Mutating a helical minibinder against ribosomal protein uS9

The target, small ribosomal subunit protein uS9 from the Parcubacteria group: MKSQPKGKYFEAVGRRKTAIARVRYYPGAEKLVGKNGIKINGRDYENYFPSLRYRNSILAPLRTLKVDEGYIEVRVQGGGIMAQSEAILMGIARAMVKFSEGYKKVLRASGHLTRDSRMVERKKYGLRKARRAHQWKKR

The starting 65-residue binder: NELEEFLEDNIEGYKDYERKLEDMKRKLKESKGEDAKAYEIAIKGTESILEEMRIQIEELKRKIQ

Predicted starting complex, target first:
């Protein structure tokens, strides 16, 4: 149960406010995602999130799918701790869809793939910059 | 005091998931086929999350009292 993850992984990015989480799911790793199978910025998720609220949040997509096996590696930056937990939740959900497209409807039904309404495109924060720099130039 | 903050966080999270569960049940009634199956699975998953949170809340209450 202590093997380092090797092999194929499915990678996705989750975002919430200014938080950005890169998530890699290793389905073949000999770990249990709800126990010793999630590392965030090199730390076990229980050490990264001392509050149970945020731990429950990042586990939610896995519990909805009843996924017990595998390893998840997260690199997260930006935002506050709550925004980071929500970004990680989305990143995990998206990575699971890449692993199995059959998870998509369930994760959408549970709201794990939906952008937070507070992160809907508006000119209030980064969308002013993104609108000018990224979206406008590309279209 | 720290335990009381964790308890309040957990209770707030529990109420949030209760609202999500009720919304999913409402949408299930309007769904059929594959969409209905997806809501059934999502509902069972959310119920599992709520049960875990209930256990955590009970445990925190015991530690405070």
């Amino acid at each position: 149960m202590k093997s380092q993850p090797k092999g194929k992984y499915f990678e996705a990015v989750g975002r919430r406010k200014t938080a950005i989480a890169r998530v890699r799911y290793y389905p073949g790793a000999e770990k249990l995602v709800g126990k010793n199978g999630i590392k965030i910025n090199g730390r076990d998720y229980e050490n990264y999130f001392p509050s149970l609220r945020y731990r429950n949040s990042i586990l939610a997509p896995l519990r909805t799918l009843k996924v017990d096996e595998g390893y998840i590696e997260v690199r997260v930056q930006g935002g506050g701790i709550m925004a980071q937990s929500e970004a990680i939740l989305m990143g995990i959900a998206r990575a699971m869809v890449k692993f199995s497209e059959g998870y998509k409807k369930v994760l959408r039904a549970s709201g794990h793939l939906t952008r937070d309404s507070r992160m809907v495109e508006r000119k209030k924060y980064g969308l002013r910059k993104a609108r000018r720099a990224h979206q406008w130039k590309k279209r | 005091n720290e335990l009381e903050e964790f308890l309040e966080d957990n209770i707030e999270g529990y109420k949030d998931y209760e609202r999500k569960l009720e919304d999913m049940k409402r949408k299930l009634k309007e769904s059929k086929g594959e969409d209905a199956k997806a809501y059934e699975i999502a509902i069972k998953g959310t119920e599992s999350i709520l049960e875990e949170m209930r256990i955590q809340i009970e445990e925190l209450k015991r530690k405070i009292q």

The site was mostly helical. At one end, target Ser51, Leu52 and Arg53 met the binder's first helix. The binder's second helix ran past target Asn56, Ala60 and Arg63 and covered a patch formed by Lys105, Val106, Ala109 and Ser110. All structures and outcomes here came from comparing computed models, and none was measured.

Following F6L+N10L, the complex was predicted to be far more stable. In the first helix, binder Asn10 had only grazed target Leu52, Arg53 and Asn56, whereas Leu10 packed against Leu52. Binder Leu6 kept the contact with target Ser51, though binder Asp9 lost its hydrogen bond there. Pairing two leucines plausibly buried enough nonpolar surface to outweigh that loss. Both mutations were carried forward.

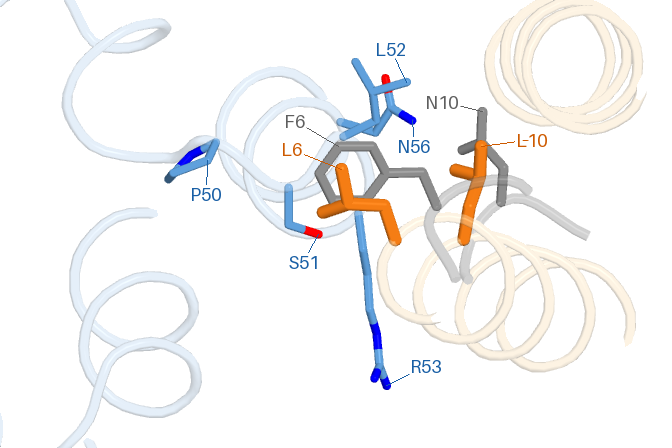
F6L+N10L beside target Ser51, Leu52, Arg53 and Asn56, with old side chains gray, new ones orange and target residues blue. Dashes in these pictures mark polar contacts in a single prediction; the text goes by what most predictions agree on, which may be fewer bonds.

Against the best design so far, the L6E+A42I variant was predicted to bind far more weakly. Binder Glu6 traded target Ser51 for Leu52, hydrogen bonding to its backbone. In the second helix, Ile42 added target Val106 to alanine's contacts with Ala109 and Ser110, but binder Met24, Glu34 and Tyr39 all lost their packing on that patch. The branched side chain may have wedged the surfaces apart, with new polar contacts elsewhere failing to compensate.

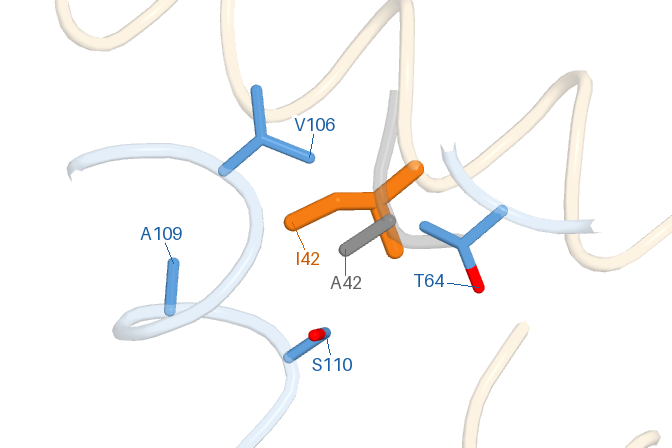
A42I beside target Thr64, Val106, Ala109 and Ser110.

With E34Q+A38L, the expected affinity fell sharply. Binder Glu34 had rested against target Lys105, while Gln34 found no lasting partner. Binder Leu38 touched target Lys105 and Val106, just as alanine had. Removing a negative charge near the lysine, crowding a close approach, or both could have been responsible.

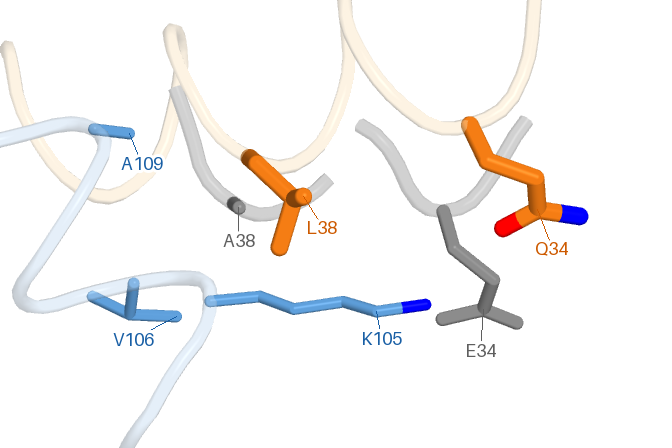
E34Q+A38L beside target Lys105, Val106 and Ala109.

After A38E+M53L, the modelled complex was much less stable. Binder Glu38 still lay against target Lys105 and Val106 but gained no salt bridge, and Leu53, like the methionine, only brushed target Asn56. Binder Leu6 and Glu34 lost their contacts. This again suggested limited room at position 38.

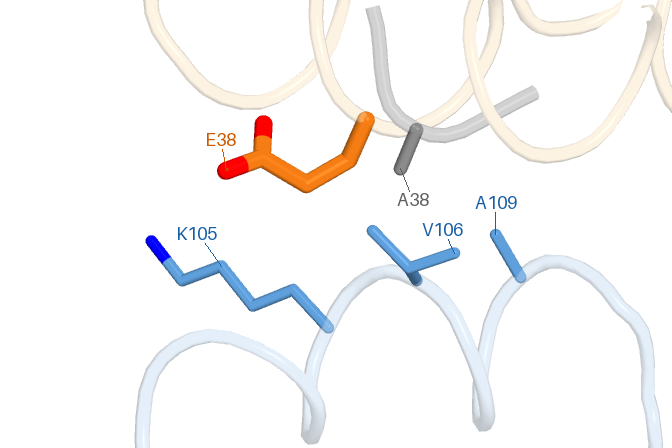
A38E beside target Lys105, Val106 and Ala109.

The S48N+I49M variant was predicted to bind about as well as the best design so far. Binder position 48 gave up a hydrogen bond to target Arg63, and position 49 shifted from target Ala60 and Arg63 to Asn56 and Ala60. This stretch of the second helix seemed adaptable, unless the effects cancelled. Neither mutation was kept.

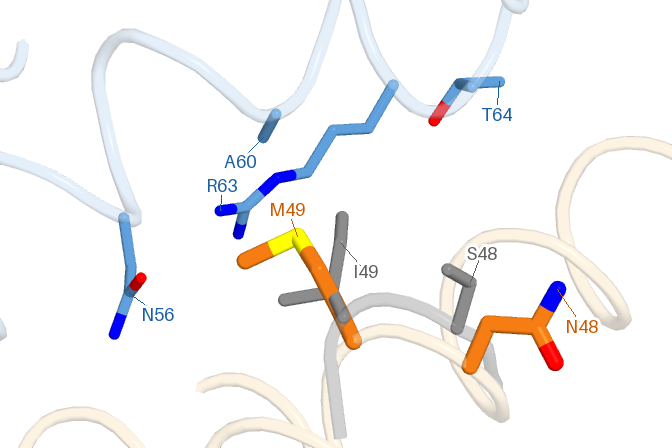
S48N+I49M beside target Asn56, Ala60, Arg63 and Thr64.

With L6F+M24L, predicted affinity stayed roughly level, and the variant was set aside. Binder Phe6 reached target Pro50 as well as Ser51, while Leu24 nearly lost methionine's contact with target Ser110. Binder Lys20 gained a hydrogen bond to the Ser110 backbone, and binder Glu34 left target Lys105. Since phenylalanine returned at no evident cost, N10L had probably driven the earlier gain, although M24L blurred the comparison.

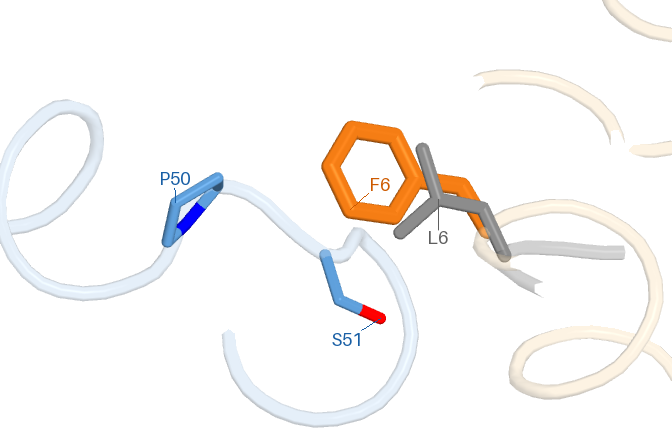
L6F beside target Pro50 and Ser51.

Following L6Y+D16E, the computed complex was more stable. Binder Tyr6 extended leucine's contact with target Ser51 to Pro50, a residue that aromatic rings often pack well against. Binder Asp16 had lacked a steady partner, but Glu16, one methylene longer, formed a salt bridge with target Arg53, despite also approaching the negatively charged target Glu86. Either mutation could have supplied the gain, and both were carried forward.

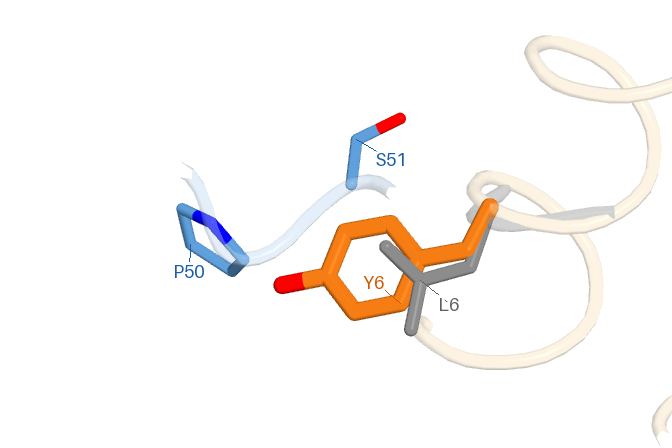
L6Y beside target Pro50 and Ser51, with the old binder superimposed on the new pose.

Compared with this new best design so far, K15G+E52I was predicted to bind about the same. Binder position 15 made no regular target contact with either residue. Binder Ile52 settled against target Arg63, which the glutamate had only skimmed, while binder Met53 lost its packing on target Asn56. The exchange looked even, and it was not kept.

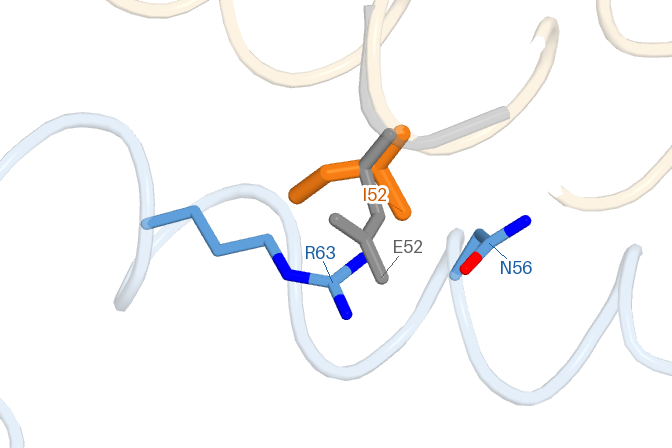
E52I beside target Asn56 and Arg63.

With G13E+R19Y, the expected affinity decreased. Binder Glu13 packed against target Arg53, which glycine had hardly reached, and position 19 stayed off the interface. Arg53 switched its salt bridge from binder Glu16 to Asp9, and binder Tyr6 lost target Pro50. Another acid beside this arginine may have disturbed the existing arrangement more than it added.

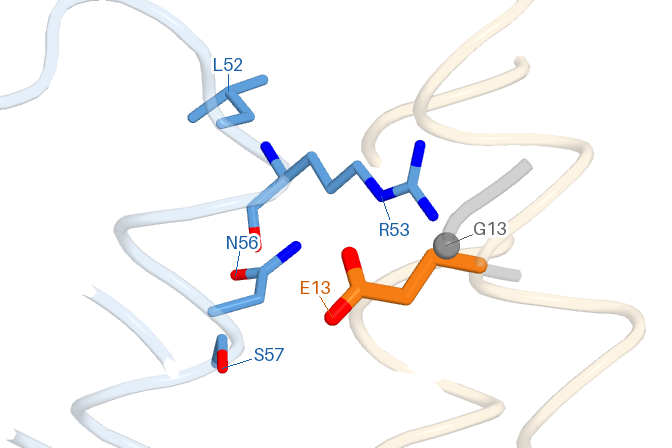
G13E beside target Leu52, Arg53, Asn56 and Ser57.

After N1D+I41Y, the complex was predicted to be far less stable. The binder's first residue had no steady target contact before or after, and Tyr41 lay against target Val106 as isoleucine had. The contacts did not explain the drop, though a large ring with a polar tip might suit that valine less than a compact aliphatic group.

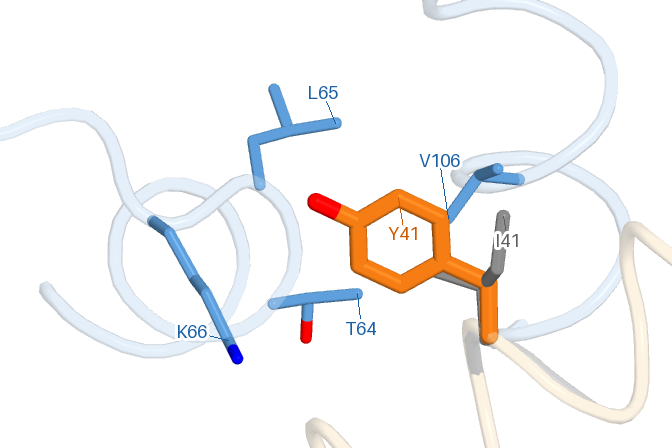
I41Y beside target Thr64, Leu65, Lys66 and Val106.

The E16Y+Q56E variant was predicted to bind much more weakly than the best design so far. It could not be placed reliably on the target, so only the old contacts were informative. Tyrosine removed the charge that paired binder position 16 with target Arg53. Binder Gln56 had packed against target Leu52 and hydrogen bonded to target Asn56, and glutamate, charged and lacking an amide donor, may have been a poor substitute.

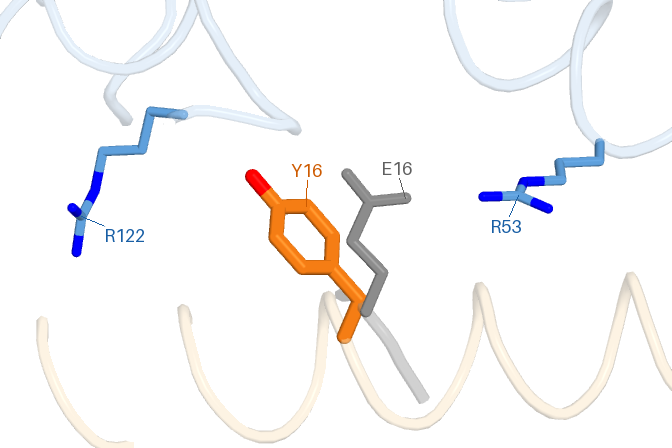
E16Y with target Arg53 and Arg122.

With E16F+A38G, computed affinity dropped steeply. Binder Phe16 lost the salt bridge to target Arg53 and instead touched target Met119 and Val120, outside the original site. Binder Gly38 only grazed target Val106 and Ala109, where alanine had packed against Lys105 and Val106. Glycine removes a methyl group and tends to loosen helices, so either mutation could have hurt.

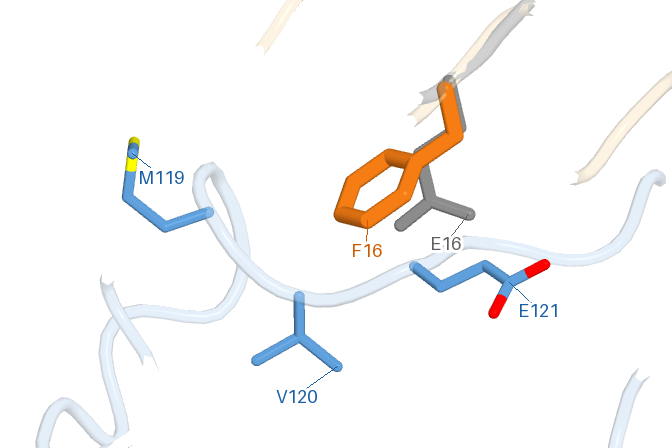
E16F beside target Met119, Val120 and Glu121, with the old binder superimposed on the new pose.

Following E16D+A42L, the modelled complex was far less stable, and its geometry was uncertain. The variant restored the short binder Asp16, which had earlier made no salt bridge to target Arg53. It also put leucine where binder Ala42 had sat against target Ala109 and Ser110, probably a tight space.

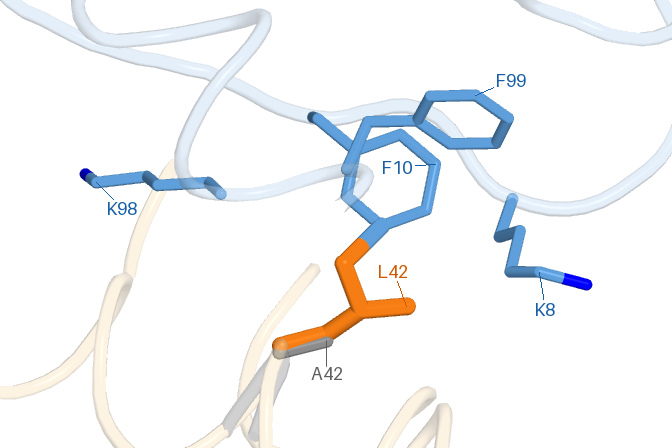
A42L with target Lys8, Phe10, Lys98 and Phe99, the old binder overlaid on the new pose.

Relative to the best design so far, D9E+A42L was expected to bind far more weakly. No dependable binding mode emerged. Binder Asp9 had leaned on target Arg53, and glutamate preserved its charge, so suspicion fell mainly on the recurring Leu42, although that mutation was not tested alone.

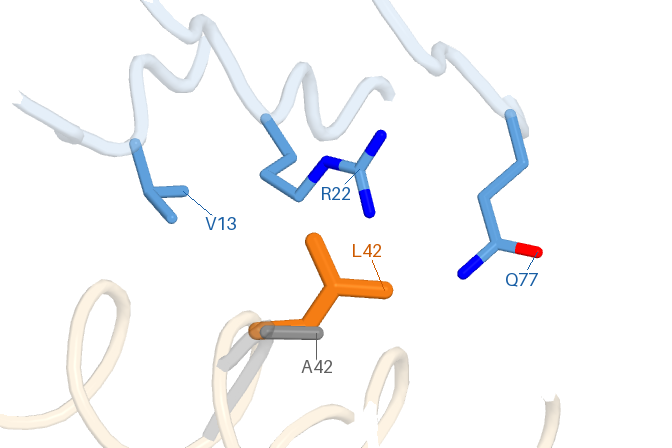
A42L with target Val13, Arg22 and Gln77, the old binder overlaid on the new pose.

With N1Y+A42M, predicted affinity fell a long way, and the binder's placement was again unreliable. Binder Asn1 had been off the interface, which pointed to position 42. Even flexible methionine apparently could not fit where alanine had met target Ala109 and Ser110.

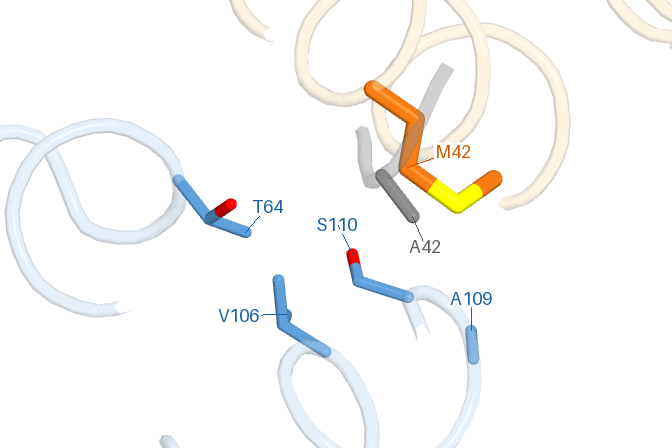
A42M with target Thr64, Val106, Ala109 and Ser110.

After E16Q+M24I, the complex was predicted to be about equally stable. Binder Gln16 replaced the salt bridge to target Arg53 with a hydrogen bond and removed the like-charge pairing with target Glu86, changes that may have offset each other. Binder Ile24 kept methionine's contact with target Ser110, while binder Glu34 slipped off target Lys105. Neither mutation was kept.

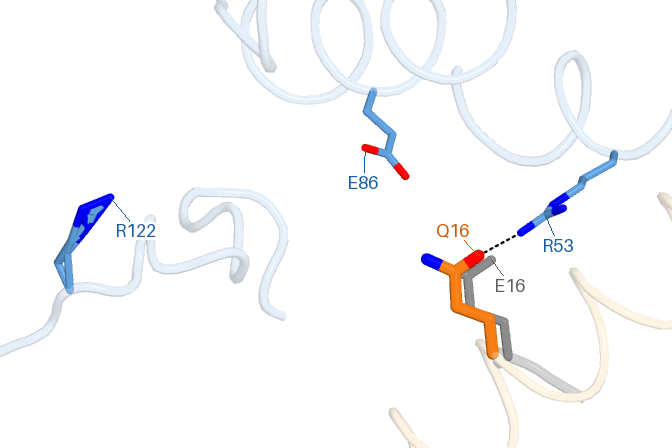
E16Q beside target Arg53, Glu86 and Arg122.

The best design overall carried F6Y+N10L+D16E and was predicted to bind far better than the start, with a confidently modelled interface: NELEEYLEDLIEGYKEYERKLEDMKRKLKESKGEDAKAYEIAIKGTESILEEMRIQIEELKRKIQ

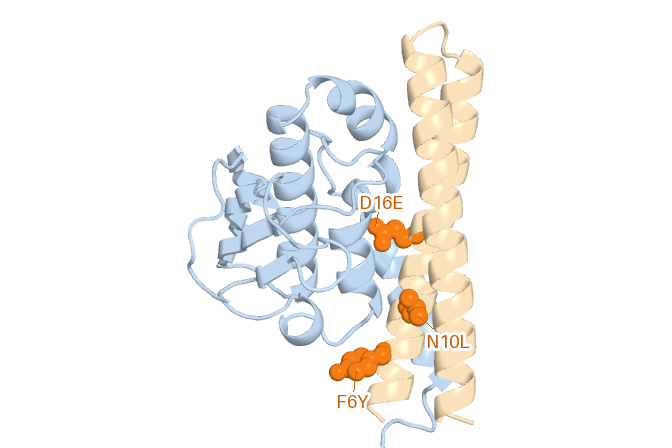
The final complex, with the target pale blue, the binder pale orange and the side chains of F6Y+N10L+D16E as orange spheres.

On the binder's first helix, the predictions favored a hydrophobic Leu10 against target Leu52 and a ring or leucine at position 6 beside the target's Pro50 and Ser51 loop. Position 16 did best with a polar side chain long enough to reach target Arg53, either glutamate or glutamine. Variants with aromatics there, or an added acid at position 6 or 13, fared worse.

On the second helix, the predictions favored alanine at binder positions 38 and 42 and isoleucine at 41, lying close against target Val106, Ala109 and Ser110. The best design also kept the acidic Glu34 and Asp35 beside target Lys105, a nonpolar residue at 49 over target Ala60, and Gln56 hydrogen bonded to target Asn56. Because mutations came in pairs, these preferences were inferences. The most consistent warning concerned bulk: every variant that enlarged binder Ala38 or Ala42 was predicted to be far worse.